A helical surface that mixes greasy side chains with charged ones poses a double problem: a binder has to cover the nonpolar atoms while offering partners to the polar groups it takes out of water. Here such a surface belonged to Cro, a regulatory protein of phage lambda, and the binder was an antibody Fv.

Cro sequence: MEQRITLKDYAMRFGQTKTAKDLGVYQSAINKAIHAGRKIFLTINADGSVYAEEVKPFPSNKKTTA

Starting Fv: VH: EVQLVQSGAEVKKPGESLKISCKGSGYTFTDYFIGWVRQMPGKGLEWMGMINPADGSIYYSEKFKVQVTISADKSISTAYLQWSSLKASDTAMYYCARYPKPLKRLNVYWGQGTLVTVSS VL: DIVMTQTPLSLSVTPGQPASISCRSSQSVQLTKRNTLLHWYLQKPGQSPQLLIYEVSNRASGVPDRFSGSGSGTDFTLKISRVEAEDVGVYYCMQDLSAPYTFGQGTKVEIK

This is the structural model for those sequences.
């Protein structure tokens, strides 16, 4: 079973620059996602490659209460 | 030789500000994270947070997030831990440590510690 | 937060006798099949902590082979085959898988 690690914890271990490279995005996108508290999880494959999944609430817009 | 040299002991009163330092030498400062660890008198070790000097990212333990500020000045290879208003409960030994590169055979280098005493 | 629980919290050991310290994590500290982010530190009296064992069982540079680590899942053990006077201090297990990084309560080892 592959281990899942949060984006934040992965970046804390490997650095935001390497995390961005591993996921094919800019480092600024990693920083923004961490600061926003987005629920992003990485799977580390046996060959060292990573992929990411984001968990989002459904529905994305909740009714507001007065 | 890798060294982390911390600023000297401090005796302070409640409500005063304080900034303590950790200067790294013998390596490229921006290549490694610097972490801060608190040890209250007679107690165990508590991770407070860490900074990556390369990109300026800072990670706090929630326990300490509003109590302290972690920063670094890479032009002088120095990390900082600071309080805007000290409390008696901040009395402790504070260590900095250089975190090893990920998944590498480790050496962890620690500063000598800075004793902070806060009393009326 | 991952809670690290050490037992015992204190040991009095006759020189030359073995010592064993247990550490339990509240959840897995495994990063990959090959990497489990559980480490042991020793803080000798009046000194900064020093890394003793990294990733469960690997001795840090300069650590004598009388120190060994083992474990899997959430249960880990540090063993000292023959305690010497220089081994006195407080031993901490520590995880750095998930923030906040956490230490066990510490185990004080004394010579009796």
């Amino acid at each position: 079973m592959e281990q899942r690690i949060t984006l934040k914890d992965y970046a804390m271990r490997f650095g935001q620059t390497k995390t961005a490279k591993d996921l094919g995005v800019y480092q600024s996108a990693i920083n923004k996602a961490i600061h926003a508290g987005r629920k992003i999880f990485l799977t580390i494959n046996a060959d060292g490659s990573v992929y990411a999944e984001e968990v989002k609430p459904f529905p994305s817009n909740k009714k507001t209460t007065a | 030789e890798v060294q982390l040299v911390q600023s000297g002991a401090e005796v302070k009163k409640p409500g005063e500000s304080l900034k303590i330092s950790c200067k790294g030498s013998g390596y490229t400062f921006t290549d490694y994270f610097i972490g801060w660890v608190r040890q209250m008198p007679g107690k165990g070790l508590e991770w407070m947070g860490m900074i990556n000097p390369a990109d300026g990212s800072i990670y706090y333990s929630e326990k300490f997030k509003v109590q302290v500020t972690i920063s670094a000045d890479k032009s002088i290879s120095t990390a900082y831990l600071q309080w805007s208003s000290l409390k008696a409960s901040d009395t402790a030994m504070y260590y900095c440590a250089r975190y090893p590169k990920p998944l590498k055979r480790l050496n962890v280098y620690w500063g000598q510690g800075t004793l902070v005493t806060v009393s009326s | 937060d991952i809670v690290m629980t050490q037992t015992p919290l204190s040991l009095s050991v006759t020189p030359g006798q073995p010592a064993s310290i247990s550490c339990r994590s509240s959840q897995s500290v495994q990063l990959t099949k090959r990497n489990t982010l559980l480490h042991w530190y020793l803080q000798k009296p009046g000194q900064s902590p020093q890394l003793l064992i990294y990733e469960v069982s690997n001795r840090a540079s300069g650590v004598p082979d009388r120190f060994s680590g083992s474990g899997s899942g959430t249960d880990f053990t540090l063993k000292i085959s023959r305690v010497e006077a220089e081994d006195v201090g407080v031993y901490y297990c520590m995880q750095d898988l998930s923030a906040p990084y956490t230490f066990g309560q510490g185990t004080k080892v004394e010579i009796k």

All structures were modelled, so every effect on binding is a prediction, not a measurement. Antibody residues carry VH or VL and are numbered sequentially along each chain; the other residues are Cro's.

The first variant combined VH D55→N and VL L37→D. In the starting baseline, VH D55 grazed Q16 and Q27, while VL L37 lay against R13. Predicted affinity fell, and both changes were dropped. The model found no reliable placement for this Fv, and neither change could be blamed alone.

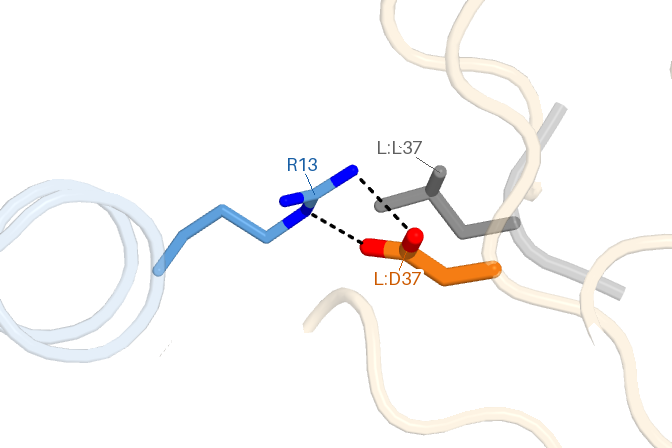
VL L37→D beside Cro R13, with the old side chain gray, the new one orange and the target blue. Only one of the repeated predictions is pictured each time, with dashes for its possible hydrogen bonds; the text goes by what most predictions agree on, which may be fewer bonds.

VL A99→S altered a CDR-L3 residue that touched M12 and hydrogen-bonded to D9 through its backbone. This variant was more likely to bind, by the model, and became the baseline. Serine preserved both interactions, and VL L31 gained contact with I5. The hydroxyl had no evident partner on Cro, so the benefit may have come from a small adjustment in fit.

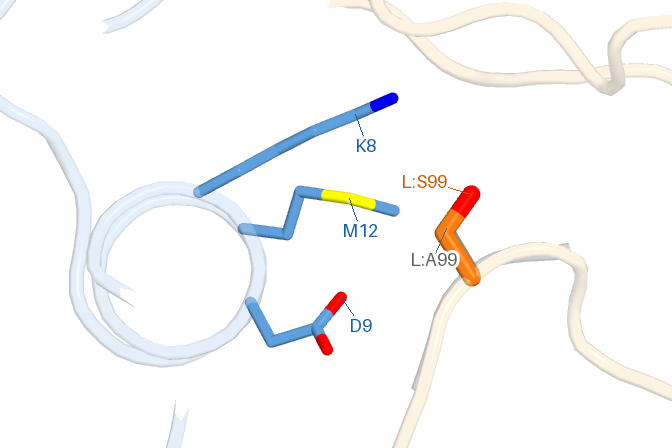
VL A99→S with Cro K8, D9 and M12.

VL L37→E replaced the CDR-L1 leucine resting on R13 with an acid. Predicted affinity was essentially unchanged, and leucine stayed. Glutamate formed a salt bridge with R13, and VH D55 and VH S57 engaged Q16. However, VH K104 came near the like-charged R13, VH P102 left that arginine, and VL L31 lost I5 and I44. The gains and losses plausibly cancelled.

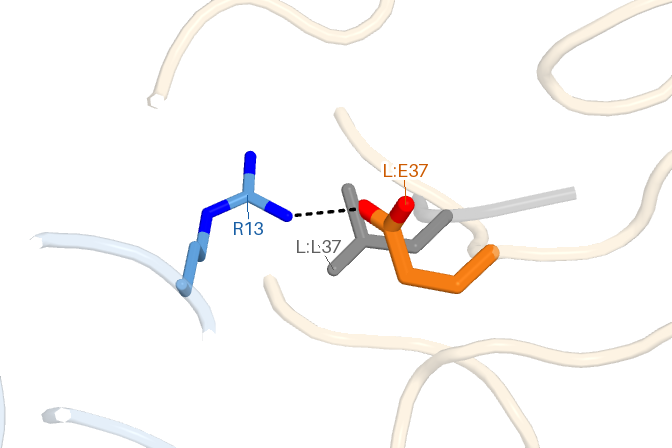
VL L37→E beside Cro R13.

VH Y59→F removed the hydroxyl from a CDR-H2 tyrosine that lay against K8 and M12 and hydrogen-bonded to Q16. The result was a large predicted loss. No dependable complex emerged, but since phenylalanine retains the ring, the missing bond to Q16 was a likely cause.

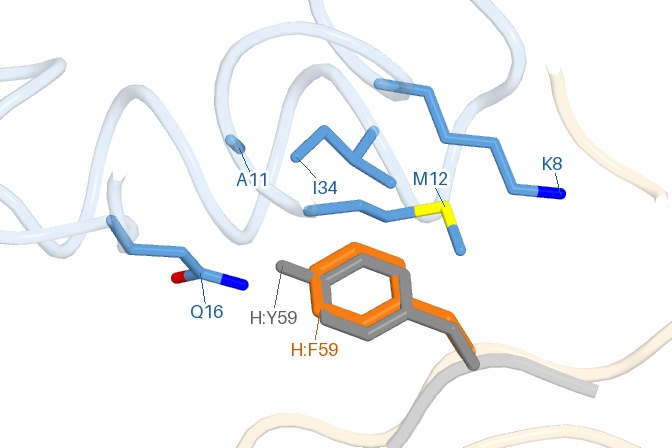
VH Y59→F among Cro K8, M12 and Q16.

VH M50→I and VL S99→W together changed two residues touching M12, the serine also bonding to D9 through its backbone. The pair was predicted to diminish binding sharply and was discarded. The model could not settle on a bound arrangement. Tryptophan may have crowded a small space, or branched isoleucine may have fitted worse than flexible methionine.

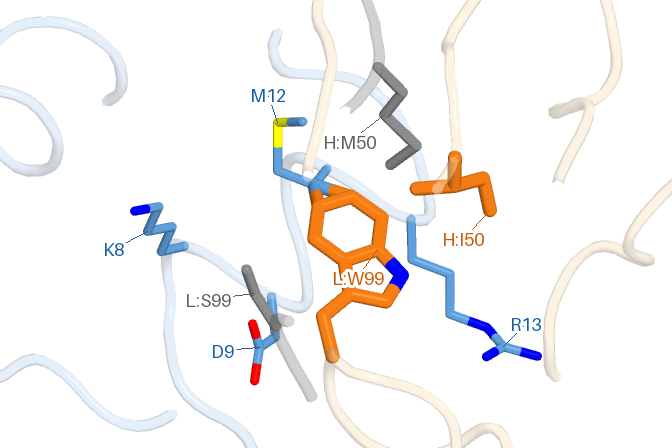
VL S99→W and VH M50→I with Cro K8, D9, M12 and R13.

VH Y59→E exchanged the tyrosine spanning K8, M12 and Q16 for a carboxylate. Predicted affinity fell steeply, leaving no trustworthy structure to inspect. An acid could in principle pair with K8, but it was probably a poor substitute for a ring over M12.

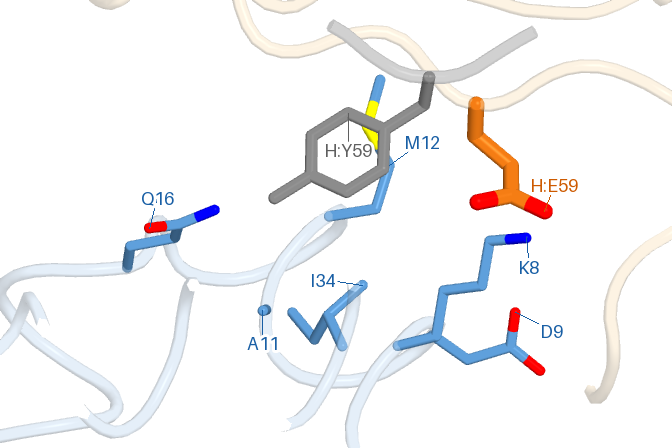
VH Y59→E near Cro K8, D9, M12 and Q16.

VH D55→E lengthened a CDR-H2 acid that only brushed Q16, T17 and Q27 in the baseline. A slight predicted gain followed, and the change was carried forward. Glutamate settled against G15 and Q16, hydrogen-bonding to the backbone of Q16 and T17 and to the T17 side chain. The extra methylene apparently brought the carboxylate within reach of these donors, although the cost of shedding water may have limited the return.

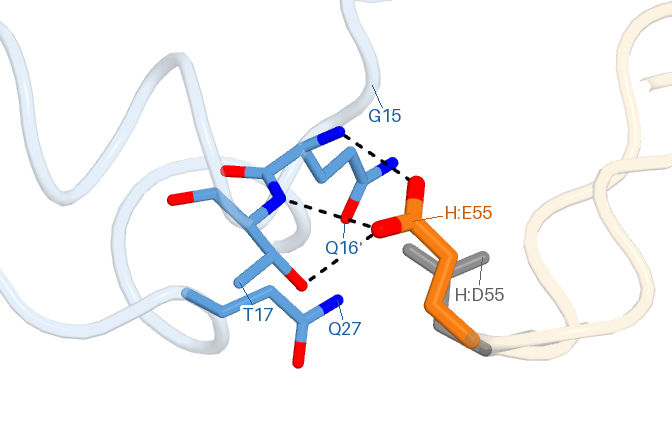
VH D55→E with Cro G15, Q16, T17 and Q27.

The next variant paired VH Y59→F with VL T32→Q. The tyrosine had contacted K8, M12 and Q16, and the CDR-L1 threonine had touched I44 on a Cro strand. By the model, this Fv was less likely to bind, so the baseline stood. Phenylalanine still covered K8 and M12 but lost the bond to Q16. Glutamine met E2 and T43 and bonded to the backbone of L42 and I44, while VL K33 reached E2 and VL R34 engaged I44. Meanwhile, the salt bridge from VL D96 to R13 disappeared. The added peripheral contacts seemingly could not repay the central losses, though the two changes were not separated on this baseline.

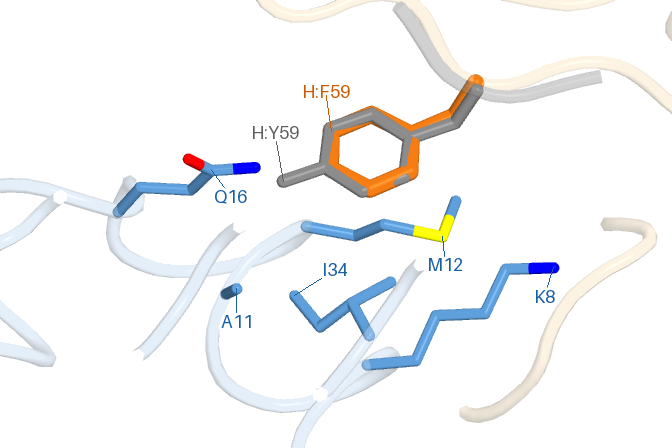
VH Y59→F in the paired variant, with Cro K8, M12 and Q16.

VL L37→F put an aromatic ring where leucine had leaned on R13. It was predicted to diminish binding and was not kept. The ring still touched R13 and the VL S28 backbone bonded to Q3, but VH R105 now sat near R13. Repulsion or the added bulk may have contributed; the contacts gave no clear answer.

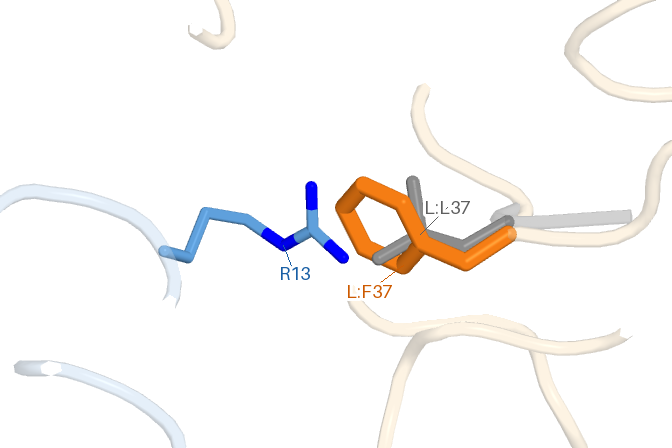
VL L37→F beside Cro R13.

VH Y59→S retained a hydroxyl but removed the ring that lay on K8 and M12 and held the old hydroxyl at Q16. The model rated this variant far less likely to bind and gave it no convincing position on Cro. Serine was presumably too short for either of tyrosine's jobs.

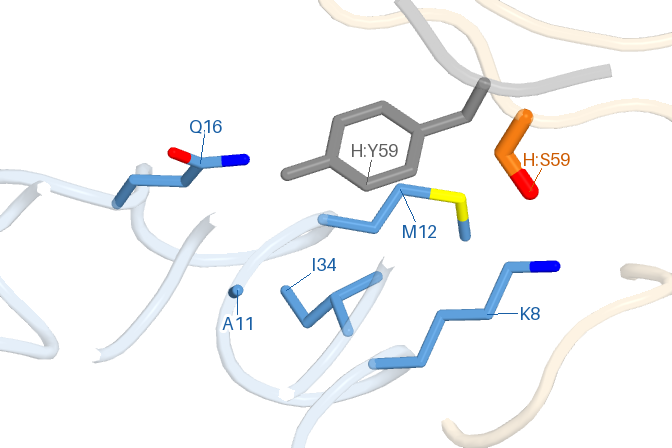
VH Y59→S among Cro K8, M12 and Q16.

VH Y59→L offered a purely aliphatic side chain to the tyrosine's partners, K8, M12 and Q16. The predicted loss was large, and tyrosine remained. The bound geometry was uncertain, but leucine has neither a flat ring nor a hydroxyl, suggesting that hydrophobicity alone was insufficient.

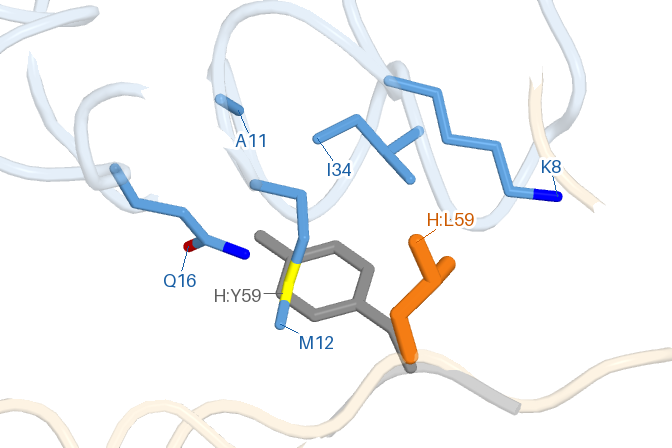
VH Y59→L among Cro K8, M12 and Q16.

VH P102→G came with VL T32→N. The CDR-H3 proline had rested on R13 and F14, and the threonine on I44. Predicted affinity rose, and both changes entered the baseline. The glycine backbone hydrogen-bonded to both the backbone and side chain of R13, whereas asparagine made no lasting contact with Cro. VH F33 also reached R13, and VH R105 approached it despite their like charges. Replacing proline frees a backbone NH and loosens a loop, which could explain the gain, but neither change was tested alone.

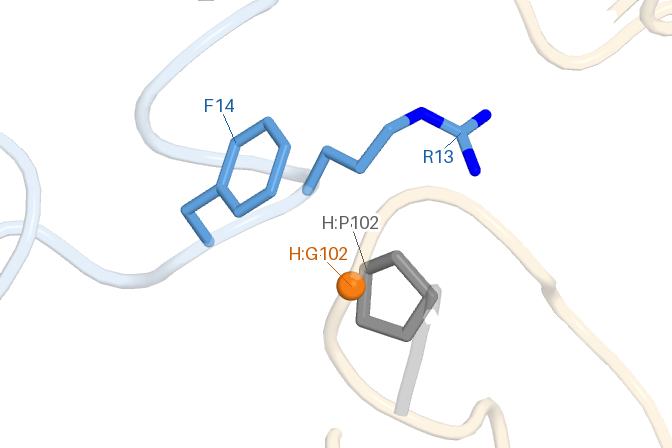
VH P102→G with Cro R13 and F14.

VL S98→N enlarged a CDR-L3 residue that hydrogen-bonded to D9. Predicted affinity fell sharply, so serine was retained. Asparagine still bonded to D9, VH E55 gained packing against T17 and VL N32 bonded to Q3, while VL L37 lost R13. The larger amide may have disturbed the fit, but these shifts did not readily explain so large an effect.

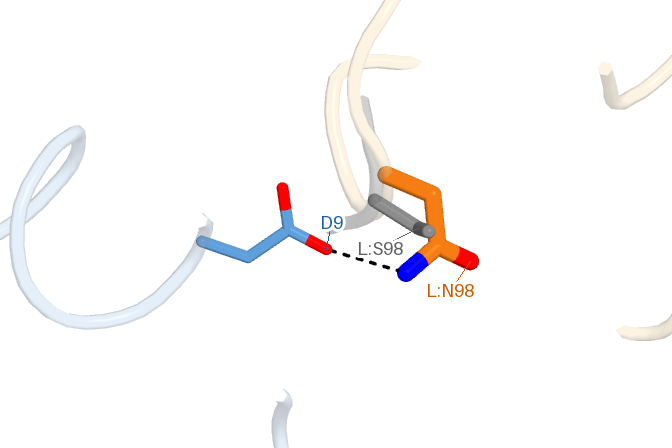
VL S98→N beside Cro D9.

VH Y99→R introduced a positive charge at a CDR-H3 position that had no consistent contact with Cro. It was predicted to boost binding and was kept. Arginine hydrogen-bonded to the M12 backbone. It also lay near the positive R13, but VH R105 no longer did, so the Fv probably gained a bond with little added repulsion.

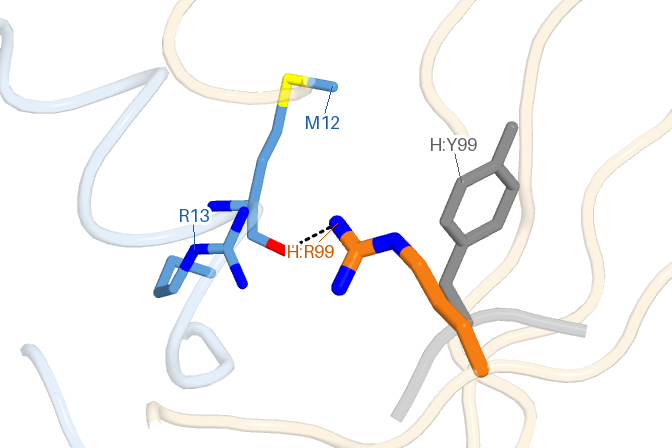
VH Y99→R with Cro M12 and R13.

This variant was the best overall, carrying VH D55→E, VH Y99→R, VH P102→G, VL T32→N and VL A99→S. By the model it was far more likely to bind than the start, although confidence in its interface was only moderate.

Final Fv: VH: EVQLVQSGAEVKKPGESLKISCKGSGYTFTDYFIGWVRQMPGKGLEWMGMINPAEGSIYYSEKFKVQVTISADKSISTAYLQWSSLKASDTAMYYCARRPKGLKRLNVYWGQGTLVTVSS VL: DIVMTQTPLSLSVTPGQPASISCRSSQSVQLNKRNTLLHWYLQKPGQSPQLLIYEVSNRASGVPDRFSGSGSGTDFTLKISRVEAEDVGVYYCMQDLSSPYTFGQGTKVEIK

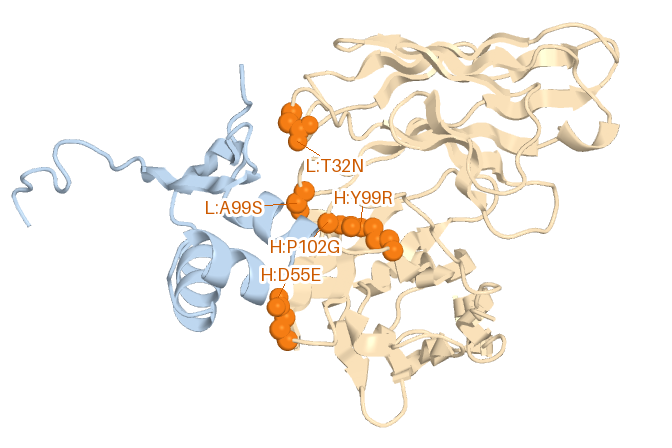
The final complex, with Cro pale blue, the Fv pale orange and side chains that differ from the start as orange spheres.

The predictions favored a largely nonpolar enclosure for M12, built from VH F33, VH W47, VH M50, VH Y59 and VL Y101, with VH L103 on F14 and VL L31 on I5 and I44 alongside. Of these, only VH Y59 was varied alone, and it appeared to need both its ring and its hydroxyl. R13 was best served by leucine at VL 37, a salt bridge from VL D96 and the accessible backbone of VH G102. Small serines at VL 98 and VL 99 suited the region around D9, while long polar side chains, VH E55 and VH R99, reached Cro's backbone. The predictions argued against replacing VH Y59, putting asparagine at VL 98 or phenylalanine at VL 37, and, less certainly, crowding M12 or trading central polar bonds for contacts at the edge.